Student: The target is a resolvase-like protein from Kribbella.

Target sequence: MHVPATPALGFVSMSFVRNTGELLAIRRQLKAFATEHRLQITKVYVEEPGPPSAAFDLLESLLESDGQPLVVPTLHHLAAIGHPLKIRDHLRRCTHEVLIATMPAERTC

Starting minibinder sequence: MKKKEEIVEEIQRELREMLAVPNISEDSRENAKNMLKFVKRFVNLSLSQLDVISQYFEKVRGMMAGPKELKGNMEKVLELLKELAEEIEKE

Predicted complex (target, then binder):
């Protein structure tokens, strides 16, 4: 299939994830959302408590990109970077839309 | 008063001083190295990009709470980031 999808980045903070099984479900949710919206998530950054910080790597990638969207499970995950609503607004002004991977009506898991 | 490049150089100096602090934890060392990676790009950042990075630097400072020497360096870095934002806004 040669339909161009828009490159995007994903971000997940383990502070809002209970276990590895839930992380796997979240990764599937991000992928499903991306496919539905014609995005291709090239990397999902997973932030764990303490260093090394995946958030640093994400921000570096965003600075190097030309307006790639950022996909998160909820805005709360942005708390790993700063105040979630302010971060979303600043990223939008930097041409990085913040998209929330809401759960579609497809079977949840 | 200051040029953006001078402000960026001052930020770099403060972060490098943190790397030279005796008994710095591995966590704090990694954070300082990461912050230095961002500073190399600051001359070309938009105000919105700088605001995101500045919020993250504030978050990292809170996580580094500990060695007295690091607090001084980080307070100066955050103040310099505000000065940098003011210089960018003038443009």
């Amino acid at each position: 299939m040669h339909v161009p999808a828009t490159p995007a980045l994903g971000f997940v903070s383990m502070s809002f994830v209970r276990n590895t099984g839930e992380l796997l479900a979240i990764r599937r949710q991000l992928k499903a959302f991306a496919t539905e919206h014609r995005l291709q998530i090239t990397k999902v950054y997973v932030e764990e408590p303490g260093p090394p910080s995946a958030a640093f790597d994400l921000l570096e990638s965003l600075l190097e990109s030309d307006g790639q969207p950022l996909v998160v499970p909820t805005l709360h995950h942005l708390a790993a970077i700063g105040h979630p609503l302010k971060i979303r607004d600043h990223l939008r002004r930097c041409t990085h839309e913040v998209l929330i991977a809401t759960m579609p009506a497809e079977r949840t898991c | 008063m200051k040029k953006k490049e001078e402000i960026v150089e001052e930020i770099q100096r403060e972060l490098r001083e943190m790397l030279a602090v005796p008994n710095i934890s591995e966590d704090s060392r990694e954070n300082a190295k990461n912050m230095l990676k961002f500073v190399k790009r600051f001359v070309n950042l938009s105000l919105s990009q700088l605001d995101v990075i500045s919020q993250y630097f504030e978050k990292v400072r809170g996580m580094m709470a500990g060695p007295k020497e690091l607090k001084g360096n980080m307070e100066k870095v955050l103040e310099l980031l505000k000065e940098l934002a003011e210089e960018i806004e003038k443009e």

Tutor: Every structure and outcome here is a prediction, and none comes from measurement.

Student: What does mutating binder Met35 to Tyr do?

Tutor: It is predicted to be harmful, so the starting design remains the incumbent. Met35, in helix 2, rests against target Phe56. The variant cannot be placed reliably on the target, so it is only a guess that the rigid ring fits less well than a flexible chain.

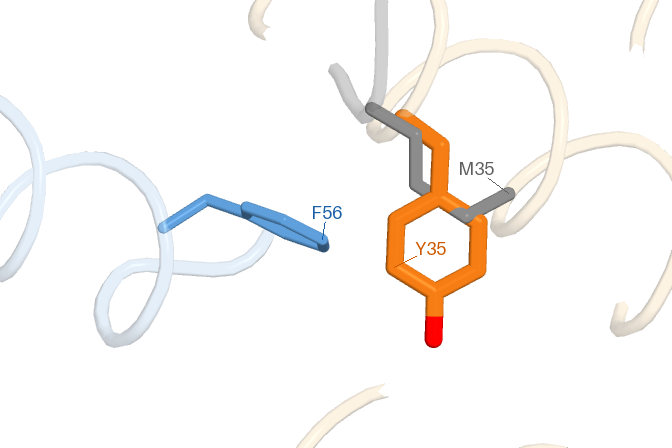
Binder Met35 to Tyr beside target Phe56, with the old side chain gray, the new one orange and the target blue. Each close-up shows one of several predicted models, with close polar atoms joined by dashes; the text counts only contacts that most of the models share.

Student: What about Ser48 to Asp, in helix 3?

Tutor: That is predicted to be beneficial, and the variant becomes the incumbent. Serine simply lies against target Arg93. Aspartate forms a salt bridge with it, and also touches and hydrogen-bonds to target His90. A negative charge seems to suit this basic patch.

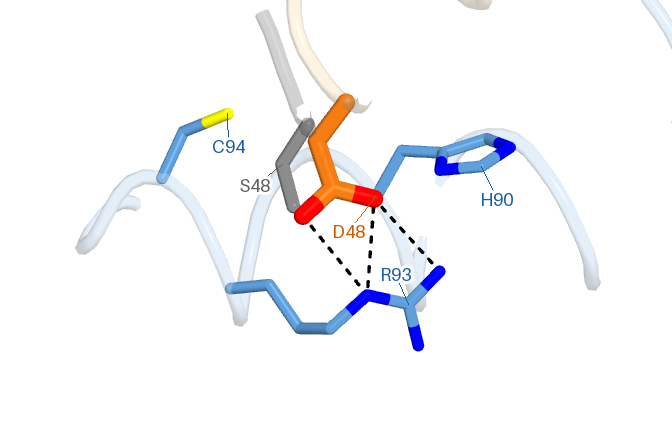
Binder Ser48 to Asp, with target His90, Arg93 and Cys94.

Student: And Tyr56 to Ser, in the same helix?

Tutor: This variant is expected to be a weaker binder and is set aside. Tyrosine sits among target Ala55, Phe56, Leu59 and Ile81 and hydrogen-bonds to target Ser53, whereas serine reaches only Phe56. New binder contacts with the target's Gly50 to Pro52 loop apparently cannot make up for the lost hydrophobic packing.

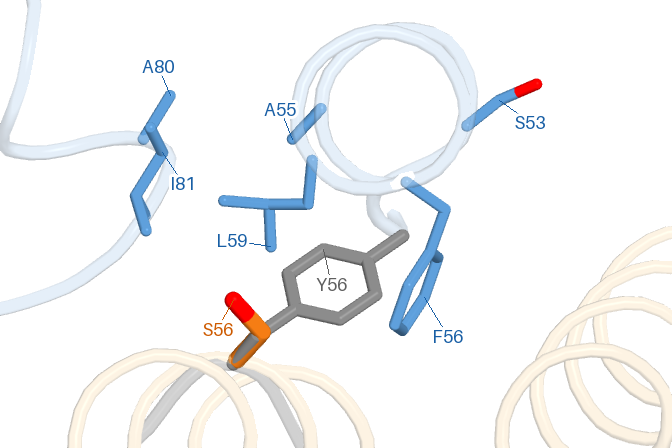
Binder Tyr56 to Ser, with target Ser53, Ala55, Phe56, Leu59 and Ile81.

Student: How does Phe38 to Leu, in helix 2, fare?

Tutor: It is predicted to stabilize the complex and is carried forward. The ring spans target Phe56, Leu59, Glu60 and Leu63, while leucine here meets just Phe56 and Glu60. Binder Arg41 now reaches target Leu63, and binder Asp48 reaches target Cys94, so a smaller side chain may let the helices settle closer.

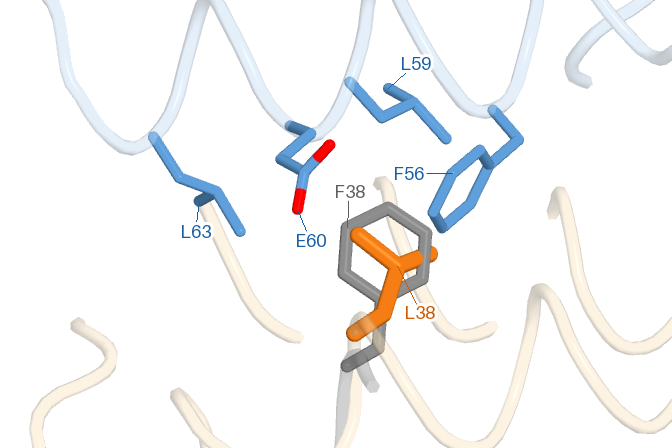
Binder Phe38 to Leu, with target Phe56, Leu59, Glu60 and Leu63.

Student: What happens with the reversal, Asp48 to Ser?

Tutor: It is predicted to be deleterious, so aspartate stays. Serine only grazes the target, losing the salt bridge to its Arg93 and the hydrogen bond to its His90. That supports the idea that the carboxylate matters.

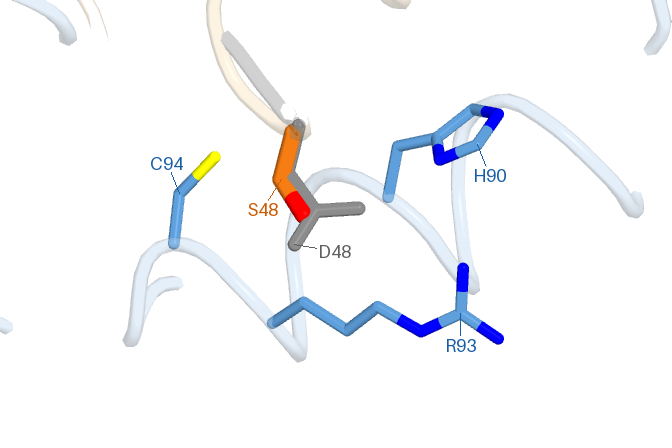
Binder Asp48 to Ser, with target His90, Arg93 and Cys94.

Student: Suppose Arg41 to Glu, Ser46 to Ala and Lys59 to Glu come together?

Tutor: The combination is predicted to be severely damaging and is dropped. In the incumbent, Arg41 pairs with target Glu64, loop residue Ser46 brushes target Cys94, and Lys59 hydrogen-bonds to the backbone of target Ala79. The variant has no dependable modelled arrangement. Repulsion between Glu41 and the target's glutamates is plausible, but no single mutation can be blamed.

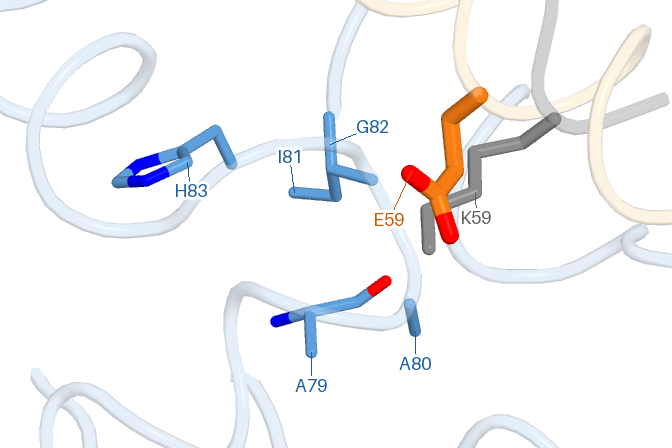
Binder Lys59 to Glu, with target Ala79 through His83.

Student: What of Gln49 to Leu, in helix 3?

Tutor: A much weaker binder is expected, so glutamine is kept. It lies against target Leu63 and Cys94, while leucine retains only Leu63. Binder Leu38, Leu45 and Asp48 lose contacts too. Perhaps the branched side chain unsettles this end of the interface, despite being more hydrophobic.

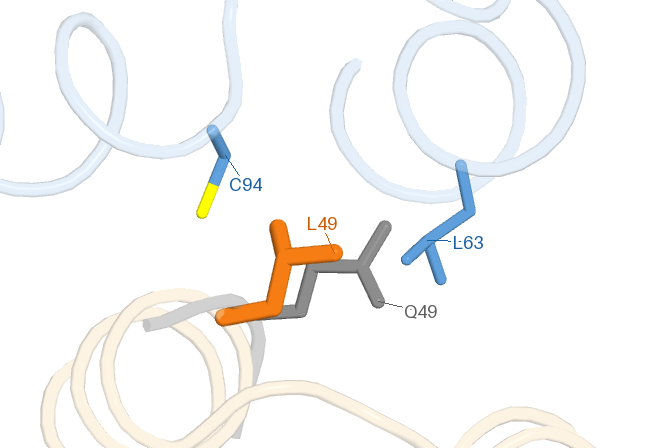
Binder Gln49 to Leu, with target Leu63 and Cys94.

Student: And Tyr56 to Phe?

Tutor: This is predicted to be highly advantageous, giving a new incumbent. Removing the hydroxyl costs the hydrogen bond to target Ser53, but the ring keeps target Ala55, Phe56, Leu59 and Ile81 and adds Pro52. The pocket probably prefers a wholly nonpolar occupant, since burying a hydroxyl can cost more than its hydrogen bond repays.

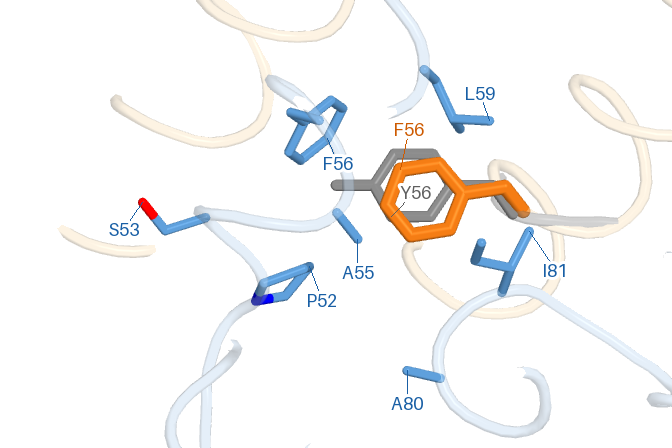
Binder Tyr56 to Phe, with target Pro52, Ser53, Phe56, Leu59 and Ile81.

Student: What does Gln55 to Met do, next door?

Tutor: It is predicted to be neutral, and the incumbent stands. Glutamine hydrogen-bonds to the backbone of target His83 and touches target Gly82 and Ile87. Methionine lies against target Lys86 and Ile87, apparently an even trade of polar bonding for packing.

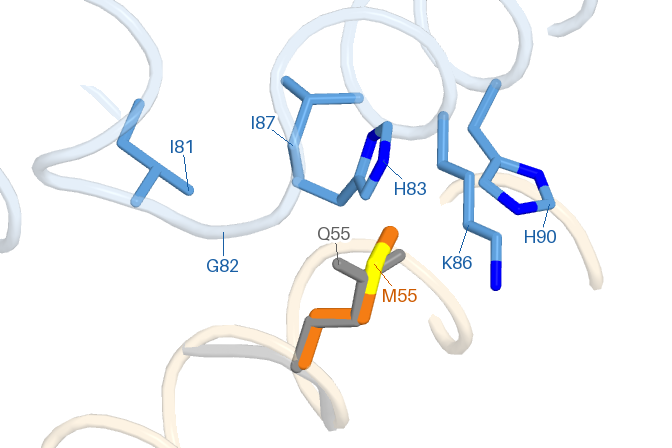
Binder Gln55 to Met, with target Gly82, His83, Lys86 and Ile87.

Student: How about the binder's Phe56 to Leu?

Tutor: Leucine is predicted to be tolerated, without gain, so phenylalanine stays. Both contact target Pro52, Ala55, Phe56, Leu59 and Ile81. This suggests that the pocket needs nonpolar bulk, which does not have to be aromatic.

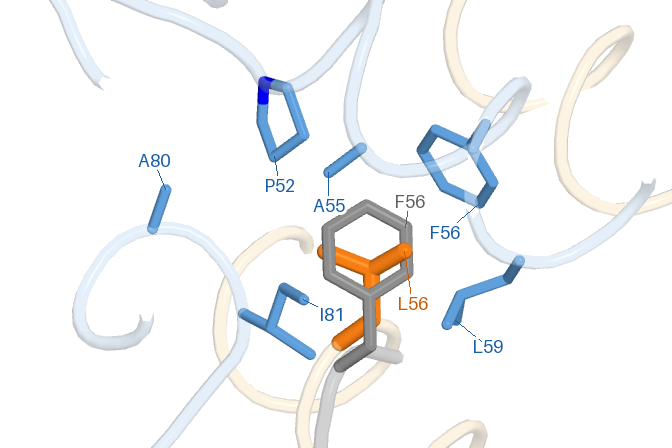
Binder Phe56 to Leu, with target Pro52, Ala55, Phe56, Leu59 and Ile81.

Student: And Asn34 to Asp, in helix 2?

Tutor: The mutation is predicted to be harmless, but is not adopted. Either residue leans on target Phe56. Binder Asn31 gains a hydrogen bond to the backbone of target Pro52, while binder Arg41 loses its salt bridge to target Glu60, and these shifts may cancel.

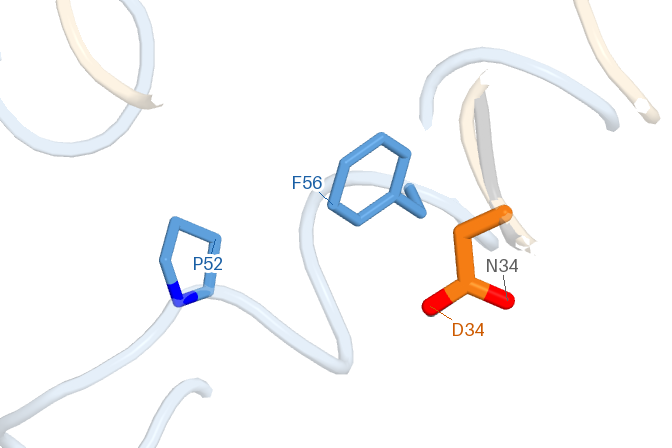
Binder Asn34 to Asp, with target Pro52 and Phe56.

Student: What comes of combining Asn34 to Ile, Leu38 to Ile and Val60 to Trp?

Tutor: Together they are predicted to destabilize the complex greatly, and the incumbent holds. Ile34 extends beyond target Phe56 to Asp57 and Glu60. Position 38 trades target Phe56, Leu59 and Glu60 for Leu63. Trp60, in helix 3, keeps target Phe56 and adds Pro52. Meanwhile binder Arg41 loses its pairing with target Glu60, and binder Asp27 leaves target Pro51. Added bulk may displace the binder, though this variant cannot separate the mutations' effects.

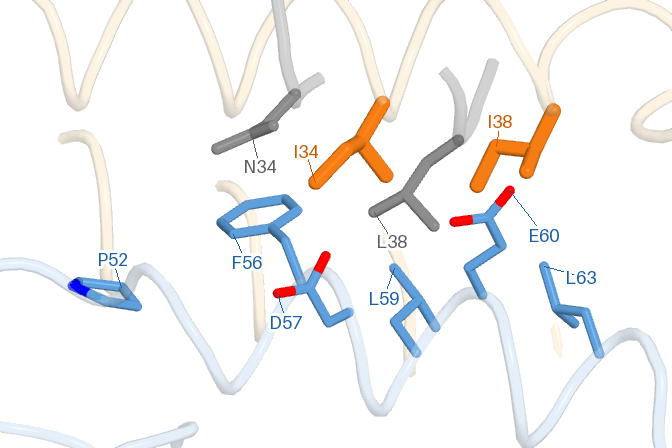
Binder Leu38 to Ile and Asn34 to Ile, with target Phe56, Asp57, Leu59, Glu60 and Leu63.

Student: What comes of combining Lys2 to Ser, Val39 to Ser and Asp51 to Met?

Tutor: This variant is expected to be a stronger binder, and all three mutations enter the incumbent. Positions 2 and 39 have no lasting contact with the target before or after. Position 51, in helix 3, touches target His90 with either side chain. Methionine might cover that ring better, but the contacts do not explain the gain or show which mutation supplies it.

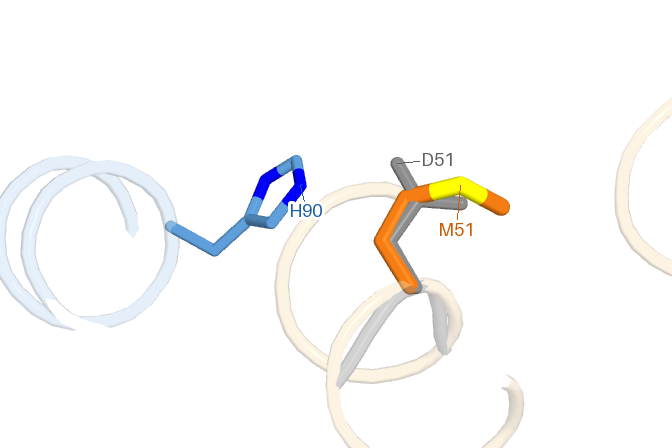
Binder Asp51 to Met, with target His90.

Student: How does Arg41 to Tyr, in helix 2, compare?

Tutor: It is predicted to be neutral, so arginine remains. Salt bridges to target Glu60 and Glu64 become hydrogen bonds, and contact with target Leu63 persists. A large hydrogen-bond donor seems sufficient, even without a charge.

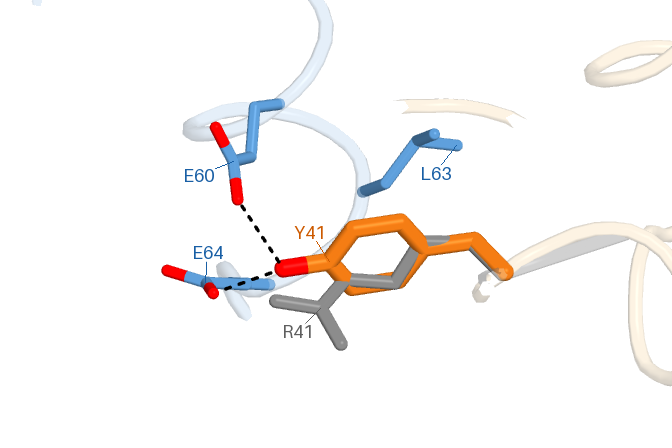
Binder Arg41 to Tyr, with target Glu60, Leu63 and Glu64.

Student: And Met63 to Ile, in helix 3?

Tutor: Predicted binding is about the same, and methionine is retained. Both side chains meet target Pro52, so either nonpolar shape appears to serve against this loop.

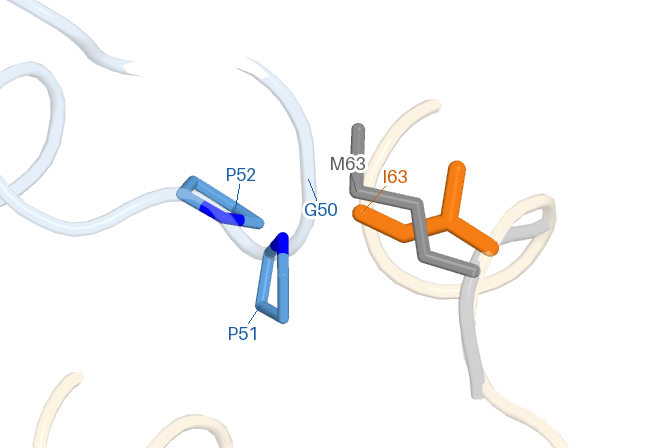
Binder Met63 to Ile, with target Gly50, Pro51 and Pro52.

Student: What about Lys59 to Val, in that helix?

Tutor: Valine is predicted to be tolerated, though the incumbent keeps lysine. Lysine hydrogen-bonds to the backbone of target Ala79 and lies along Ala80 and Ile81, while valine hardly reaches the target. Those contacts evidently add little, perhaps because they are exposed to water.

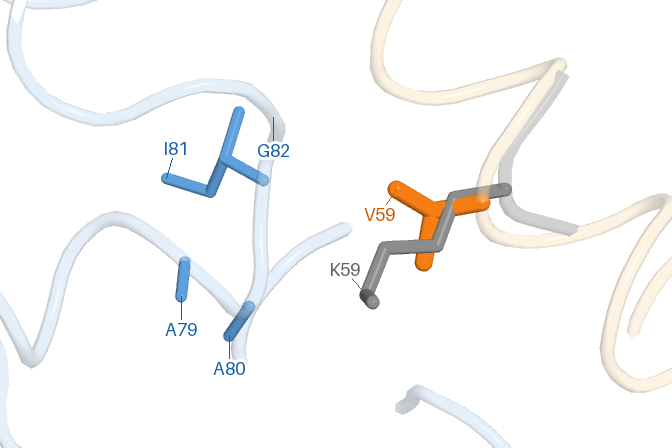
Binder Lys59 to Val, with target Ala79 through Gly82.

Student: What does Leu38 to Ile do alone?

Tutor: It is predicted to be harmless, with no advantage, so leucine stays. In this incumbent leucine contacts target Leu59, Glu60 and Leu63, and isoleucine does likewise. The earlier loss with Ile38 therefore probably arises from its companion mutations or from the combination.

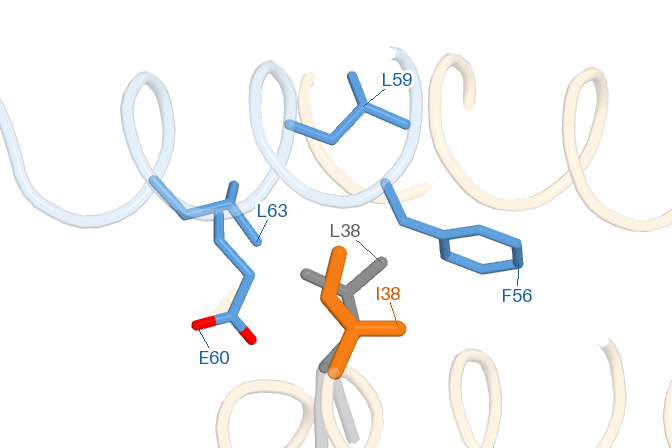
Binder Leu38 to Ile, with target Phe56, Leu59, Glu60 and Leu63.

Student: And its neighbor, Lys37 to Arg?

Tutor: The effect is predicted to be neutral, leaving the incumbent unchanged. Lysine only skims target Glu60, whereas arginine forms salt bridges with target Asp57 and Glu60. Surface ion pairs often barely repay the cost of shedding water, which may apply here.

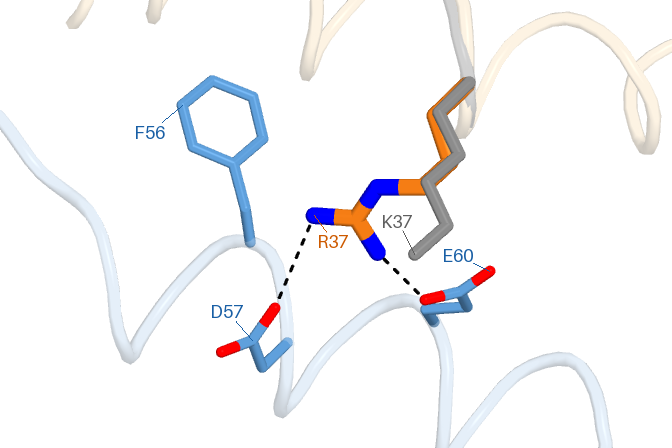
Binder Lys37 to Arg, with target Phe56, Asp57 and Glu60.

Student: How does Asn34 to Arg fare?

Tutor: It is predicted to be tolerated, but no better, and is not kept. Arginine still touches target Phe56 and adds salt bridges to target Asp57 and Glu60. Binder Arg41 loses its own bridge to Glu60, so the arginines may compete for a partner.

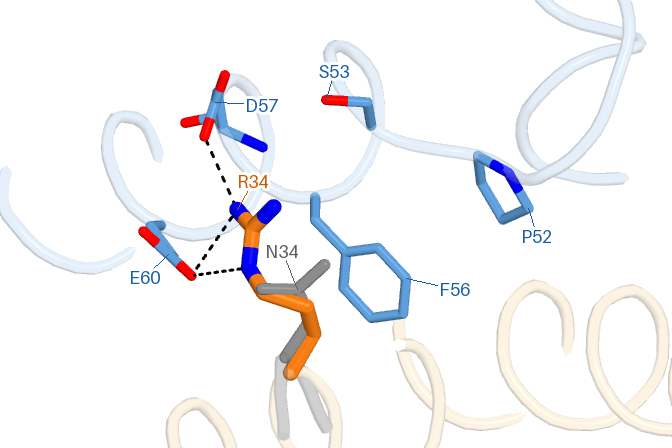
Binder Asn34 to Arg, with target Phe56, Asp57 and Glu60.

Student: Which design is best overall?

Tutor: The incumbent, which is expected to be a far stronger binder than the start. It carries Lys2 to Ser, Phe38 to Leu, Val39 to Ser, Ser48 to Asp, Asp51 to Met and Tyr56 to Phe.

Its sequence is: MSKKEEIVEEIQRELREMLAVPNISEDSRENAKNMLKLSKRFVNLSLDQLMVISQFFEKVRGMMAGPKELKGNMEKVLELLKELAEEIEKE

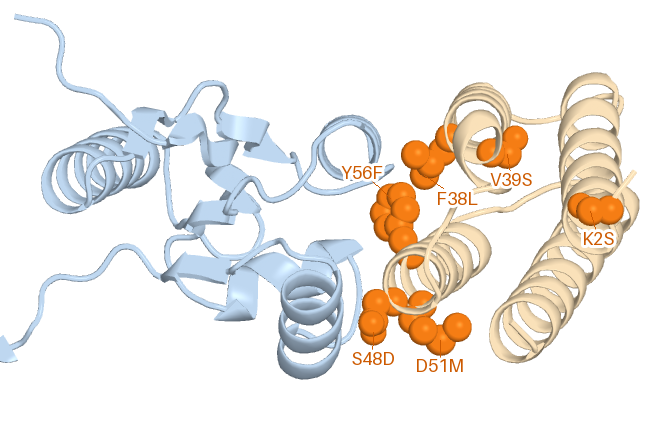
The whole final complex, with the target pale blue, the binder pale orange and side chains that differ from the start as orange spheres.

Student: So what does this target want from a binder?

Tutor: The predictions favor a nonpolar center on binder helices 2 and 3, flanked by matching polar groups. Binder position 56 does best with phenylalanine or leucine, filling the pocket of target Pro52, Ala55, Phe56, Leu59 and Ile81. Position 38 suits leucine or isoleucine, near target Leu59 and Leu63. Position 48 favors aspartate, facing target His90 and Arg93, and position 49 favors glutamine, against target Leu63 and Cys94. Position 41 accepts arginine or tyrosine opposite the target's glutamates. Met51 is supported only together with Ser2 and Ser39.

Binder positions 34, 37, 55, 59 and 63 allow some variation, and extra salt bridges from 34 or 37 bring no predicted gain. The predictions argue against serine or tyrosine at 56, tyrosine at 35, phenylalanine at 38, serine at 48 and leucine at 49. They also strongly disfavor Glu41 combined with Ala46 and Glu59, and Ile34 combined with Ile38 and Trp60.